Substitutions in a nanobody against a four helix bundle protein

Our target is a four helix bundle protein from Bacteroidota: MDKFKLEERLIDFAANIILFCNDVDKSYAGNHLVGQIVRSSTSPALNYGEAQSAESKKDFVHKMGICLKELRETLNCLKIIEKAKLILNPELVTTLKKEANELISIFVSSLKTAKTNSEIKNR

Our starting binder is this nanobody, numbered sequentially along its chain: EVQLVESGGGVVQPGRSLRLSCAASGFTLSNYAMHWVRQAPGKGLEWIGNILYRDLTNYNPSLKSLVTISRDDSTNTLYLQMNSLRAEDTAIYYCARGRLFISIRASDPDGLQSWGKGTLVTVSS

Structure prediction before any mutation:
């Protein structure tokens, strides 16, 4: 995945989450979960952008790990919103969960590759 | 199973209009960014435009005055209206489903995950 394309994909995901939040029930629980998911869904784009300017491999791996953690938090927030029936259009949640899983898989693979290359270089 | 089937292509005279259809099944069309893309003989893919969640439309600036994208939620069908057709509009026309409800980069074809087989439009005297 081209790193410009991955960054744009993370930005698109965050924008789609923000639109999705307009459709979440405005109960106390709904508003609370909206606050959490907006933070967790926007953080990966910001940290990935900073990771592209990292001066050490250790810093890069750390920022990529933050992206992965936040994407997993976002996925769990979506699952909670769905199971609590705080959204009327379940296809919107299904679409976002699918994208979150795909992004998680990309970051898992990227972190695995970064660790493998470090081990090869140190030999 | 996500399916997209284009129709309405054929031979048409220059200066005429044509409306293409894209029947969607396996998903609710209005919940996704939907795109039209074309490929002229021997050329690369050219993005025409999209219609997003809540009917926001975006068009390739070079085609904006010639095309209109719309949809009918009751039939789960996407449309491309093309006016004042020219020989250079001869192409295979595809509809495609975006990954999500909107795209910040409306002209980025890399975000298109499901494609139809296309319908051929030939503009010829």
């Amino acid at each position: 995945m081209d790193k410009f394309k991955l960054e744009e994909r993370l930005i698109d995901f965050a924008a789609n989450i923000i639109l999705f939040c307009n459709d979440v029930d405005k109960s106390y629980a709904g508003n609370h979960l909206v606050g959490q998911i907006v933070r967790s869904s926007t953080s990966p784009a910001l940290n990935y952008g900073e990771a592209q300017s990292a001066e050490s491999k250790k810093d890069f791996v750390h920022k990529m790990g933050i992206c992965l953690k936040e994407l997993r938090e976002t996925l769990n927030c979506l699952k909670i919103i769905e199971k609590a029936k705080l959204i009327l259009n379940p296809e919107l949640v299904t679409t976002l969960k699918k994208e979150a899983n795909e992004l998680i898989s990309i970051f898992v693979s990227s972190l695995k590759t970064a660790k493998t290359n470090s081990e090869i270089k140190n030999r | 199973e996500v399916q997209l089937v284009e129709s309405g292509g054929g031979v048409v005279q220059p200066g005429r209009s044509l409306r293409l259809s894209c029947a969607a099944s396996g998903f609710t069309l209005s919940n996704y960014a939907m795109h039209w893309v074309r490929q002229a003989p021997g050329k690369g893919l050219e993005w025409i435009g999209n219609i997003l969640y809540r009917d926001l439309t975006n068009y390739n600036p070079s085609l904006k005055s010639l095309v209109t994208i719309s949809r009918d939620d009751s039939t789960n069908t996407l449309y491309l209206q093309m006016n004042s057709l020219r020989a250079e509009d001869t192409a295979i026309y595809y509809c495609a489903r975006g990954r999500l409800f909107i795209s910040i980069r409306a002209s980025d074809p890399d975000g298109l995950q499901s494609w139809g087989k296309g319908t051929l439009v030939t503009v010829s005297s």

Every structure and outcome here is a computed prediction about the interface, not a measurement.

Variant 1. We begin with F27Y and R99Y. Binder F27 only grazes target E91, while binder R99 forms a salt bridge with target E99 and lies against target R9, despite their like charges. The prediction places this pair below the starting sequence, which remains our working design. No reliable pose emerges. Losing the salt bridge may matter, but we cannot separate the two substitutions.

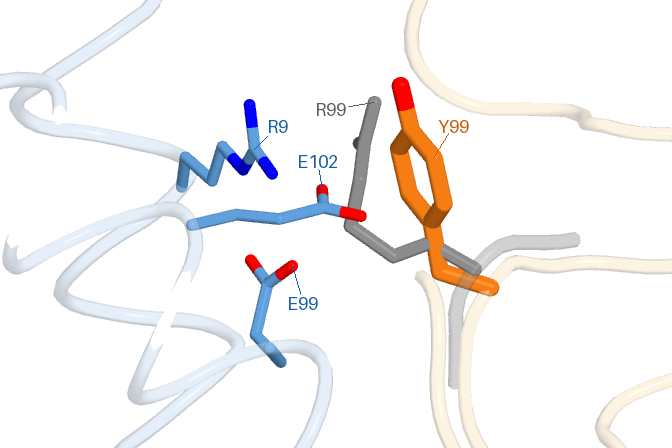
R99Y beside target R9, E99 and E102, with the old side chain gray, the new one orange and target residues blue. Throughout, dashed lines are the polar contacts of just the one model drawn; the text goes by what most predictions agree on, which may be fewer bonds.

Variant 2. Next come Y32H and L100S. Binder Y32 hydrogen-bonds to target E91 and T95, and binder L100 rests against target N16 and E99. Per the model, the pair probably lowers affinity, so we leave it behind. The placement is uncertain. Serine may be too small and polar to replace leucine, though the histidine could also contribute.

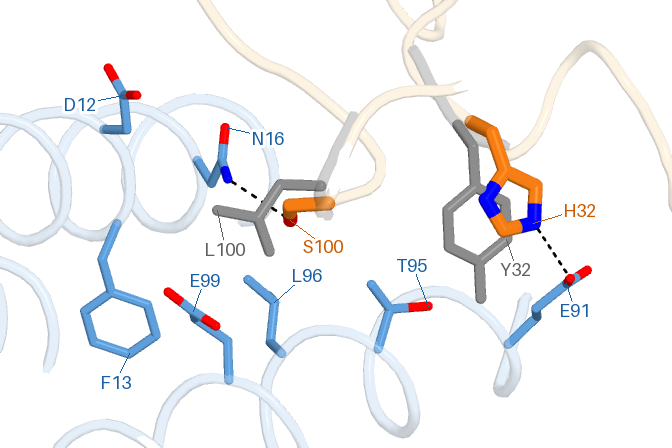
L100S and Y32H, with target residues including N16, E91, T95 and E99.

Variant 3. Now take R99K with F101Y. Binder R99 pairs with target E99, and binder F101 nestles among target N16, L92, T95 and L96. With both applied, predicted binding weakens greatly, and we keep neither. There is no dependable pose to inspect. A hydroxyl may suit that largely nonpolar patch poorly, or lysine may fail to reproduce arginine's reach.

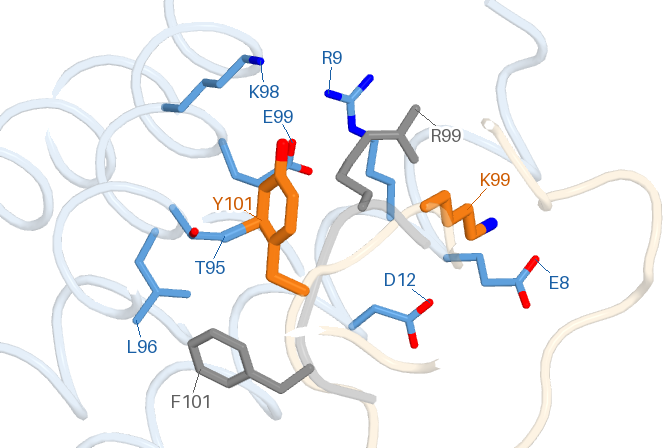
F101Y and R99K, with target residues including R9, T95, L96 and E99.

Variant 4. Consider Y32Q and D108Y. Binder Y32 hydrogen-bonds to target E91 and T95, whereas binder D108 has no consistent partner. The pair is predicted to be about level with the working design, which stays. Glutamine retains only the bond to target T95, and the new tyrosine makes no lasting contact. The ring at binder position 32 may therefore be dispensable.

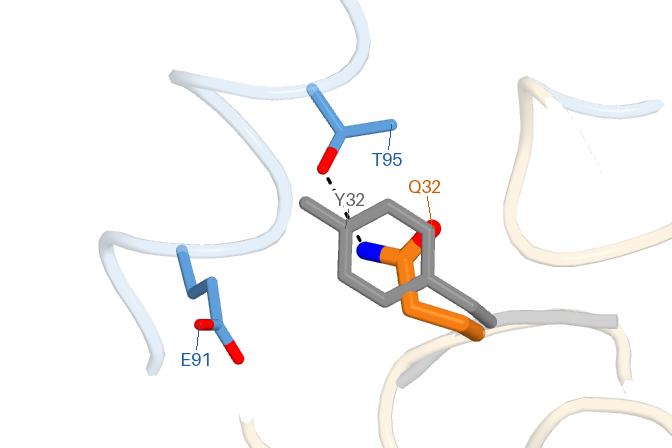
Y32Q beside target E91 and T95.

Variant 5. Here we have I102V and G111F. Binder I102 touches target A15 and L19, its backbone hydrogen-bonding to target N16; binder G111 makes no regular contact. Per the model, affinity probably rises, and both substitutions enter the working design. Valine keeps the backbone bond and the L19 contact, while phenylalanine lies across target K5, E8 and R9. Binder positions 102 and 104 both lose touch with target A15. Added packing or a better fit for valine could explain the gain.

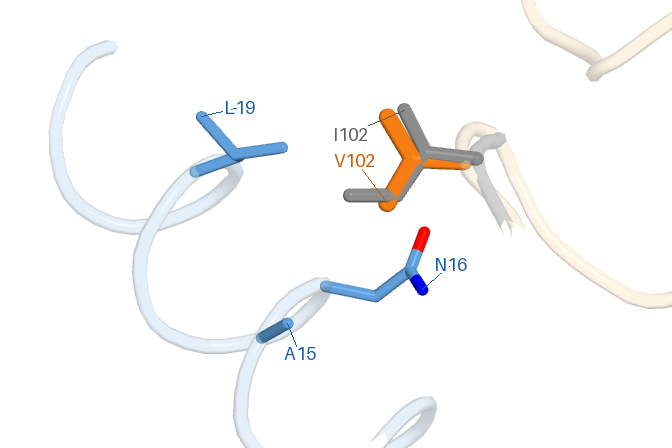
I102V beside target A15, N16 and L19.

Variant 6. We turn to CDR2 for Y53V. This tyrosine hydrogen-bonds to target D23 and leans on target L92. With valine in place, binding is expected to weaken, so tyrosine stays. Valine holds neither contact, presumably because it is too short and has no hydroxyl to offer the aspartate.

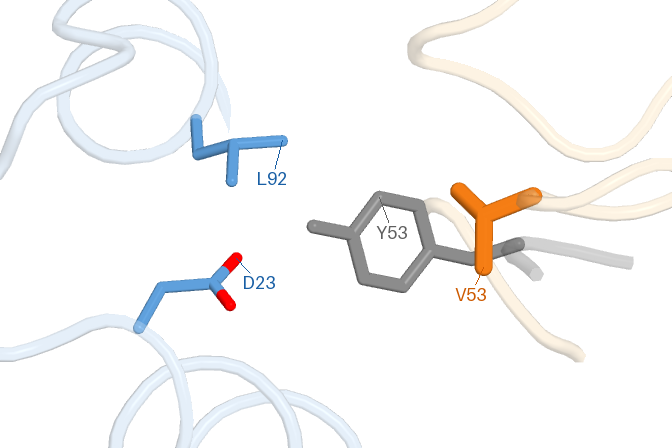
Y53V beside target D23 and L92.

Variant 7. In CDR3, we combine F101V and I104R. Binder F101 sits among target N16, F20, L92, T95 and L96; binder I104 touches target I11 and D12. The computation puts this variant far below the working design, and we drop it. No trustworthy pose results. Valine plausibly underfills the ring's hydrophobic site, although the long, charged arginine may share the blame.

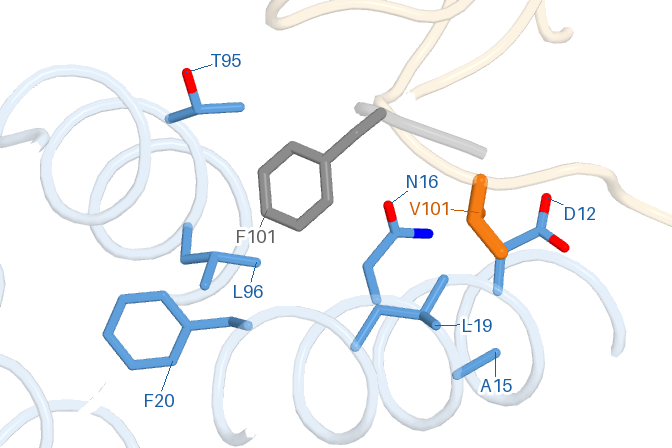
F101V laid onto the earlier design's pose, with target residues including N16, F20, T95 and L96.

Variant 8. What about L100D? In the working design, this leucine lies against target D12, N16 and E99. The model indicates that affinity probably falls sharply, so we retain leucine. The pose is unresolved, but chemistry suggests a reason: aspartate removes nonpolar surface and puts a negative charge near two acidic target residues.

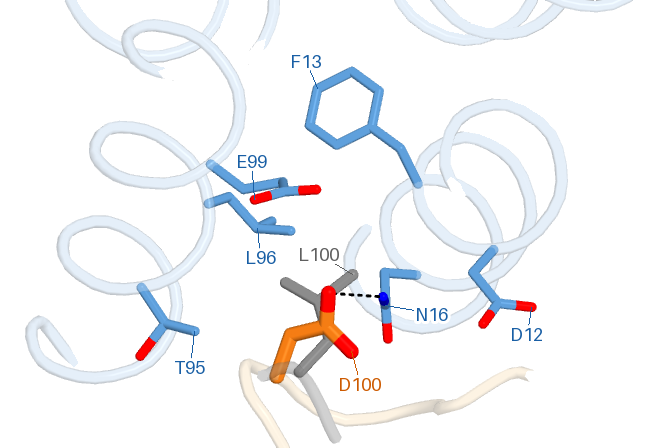
L100D, with target residues including D12, N16 and E99.

Variant 9. R105S replaces a CDR3 arginine that lies along target E8 and forms a salt bridge with it. When serine goes in, predicted binding stays about the same, and we keep the working design. Serine makes no steady contact. Perhaps the bridge is worth little because water competes well for both charges.

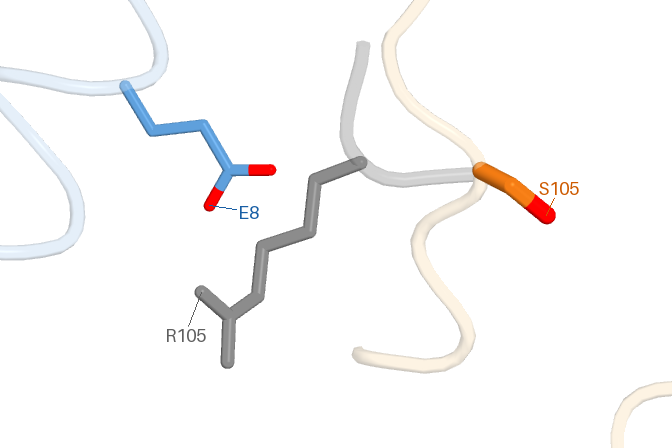
R105S beside target E8.

Variant 10. R99G removes the binder side chain that lies against target R9 and forms salt bridges with target E99 and E102. The prediction ranks it far below the working design, so arginine remains. The nanobody no longer finds a convincing pose. Lost charge pairing and packing are the likely causes, and glycine may also loosen the loop.

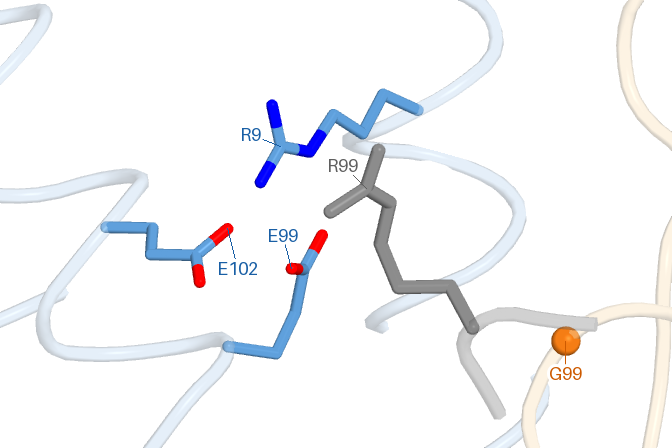
R99G beside target R9, E99 and E102.

Variant 11. Now F111D replaces the binder ring lying across target K5, E8 and R9. Per the model, affinity probably changes little, and the working design keeps phenylalanine. Aspartate maintains none of those contacts, so they seem to add little. That hints that I102V mattered in variant 5, although we have not seen it alone.

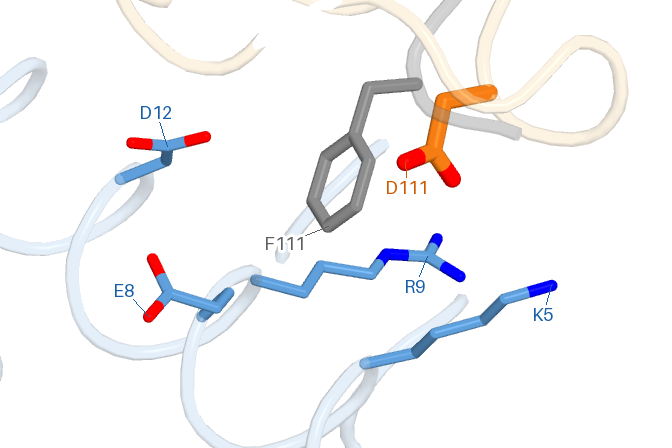
F111D beside target K5, E8, R9 and D12.

Variant 12. Take T28A together with L100V. Binder T28, in CDR1, hydrogen-bonds to target E91 through both side chain and backbone; binder L100 touches target D12, N16 and E99. With these applied, binding is expected to weaken, and neither goes forward. Alanine only brushes target E91, and valine no longer reaches target D12. Either loss could account for the decline.

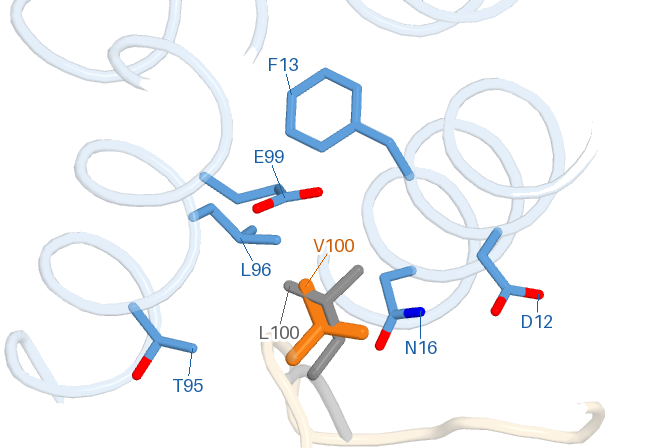
L100V, with target residues including D12, N16 and E99.

Variant 13. We pair L52N with I104F. Binder L52, in CDR2, has no stable target partner; binder I104 touches target I11 and D12, with a backbone hydrogen bond to the latter. The computation places the pair above the working design, and we adopt both. Neither new residue touches the target consistently here, so the contacts do not explain the gain.

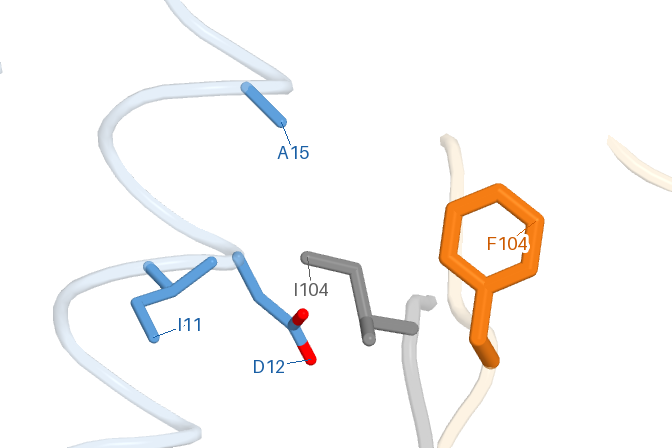
I104F beside target I11, D12 and A15.

Variant 14. Y32N changes the CDR1 tyrosine that rests on target E91 and hydrogen-bonds to both E91 and T95. The model says this probably boosts affinity, and it joins the working design. Asparagine makes no lasting contact, but binder R97 is no longer close to target K98. Easing that repulsion between positive charges may help. Glutamine gave no such gain in variant 4, though it came with another substitution and in a different background.

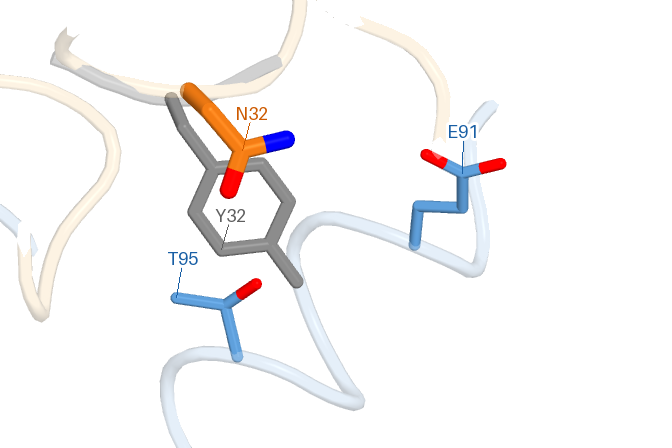
Y32N beside target E91 and T95.

Variant 15. Consider R54N and R99V. Binder R54 forms a salt bridge with target D23, as binder R99 does with target E99 and E102. With both replaced, predicted binding weakens greatly, and we keep the arginines. The nanobody takes a different pose, with asparagine lacking a partner and valine against target E91, L92 and T95. The bridges may help orient the binder, but we cannot isolate the share of R54N.

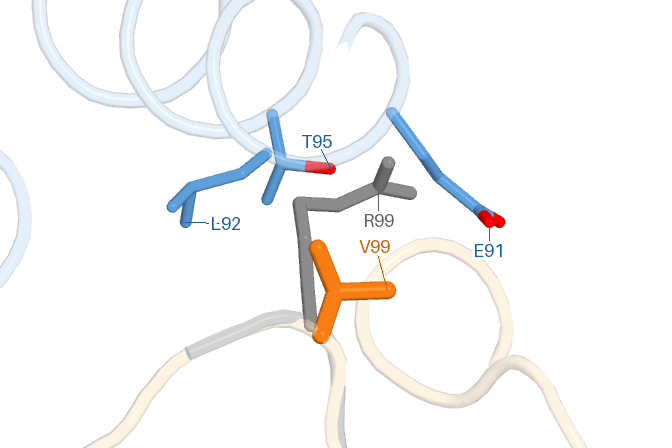
R99V, with the old binder laid onto the new pose, beside target E91, L92 and T95.

Our best design therefore carries Y32N, L52N, I102V, I104F and G111F. It is predicted to bind far better than the start, with moderate confidence in its interface. Here is its sequence: EVQLVESGGGVVQPGRSLRLSCAASGFTLSNNAMHWVRQAPGKGLEWIGNINYRDLTNYNPSLKSLVTISRDDSTNTLYLQMNSLRAEDTAIYYCARGRLFVSFRASDPDFLQSWGKGTLVTVSS

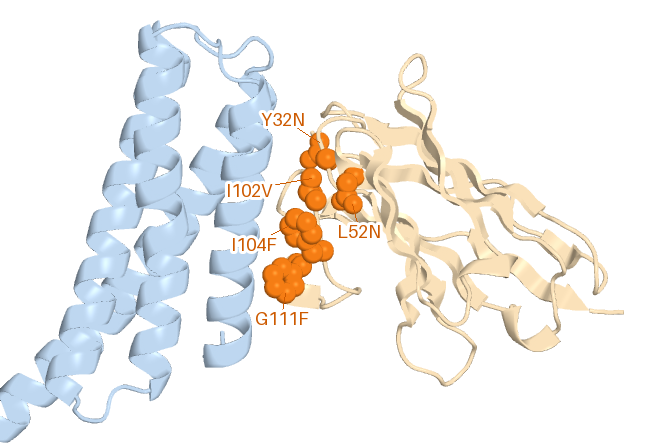
The final complex, with the target pale blue, the binder pale orange and side chains that differ from the start as orange spheres.

So what does this target want? The predictions favor an interface built on binder positions 99 to 102. They prefer arginine at 99, reaching target E99 and E102, and leucine at 100, against target D12, N16 and E99. At 101 they favor phenylalanine, among target F20, L92 and L96, though it was only ever replaced alongside another residue. Valine at 102 meets target L19, and the binder backbone at both 101 and 102 hydrogen-bonds to target N16. In the final complex, binder F104 adds nonpolar packing against target A15 and L19.

Around this core, the favored design offers polar partners: binder Y53 and R54 for target D23, and binder T28 and N31 for target E91. Small, polar asparagine is preferred to tyrosine at binder position 32, while positions 105 and 111 appear tolerant. The predictions argue against stripping the arginine from binder position 99, putting an acid at 100 or trading tyrosine 53 for valine, and, less directly, against shrinking the side chains at 100 and 101.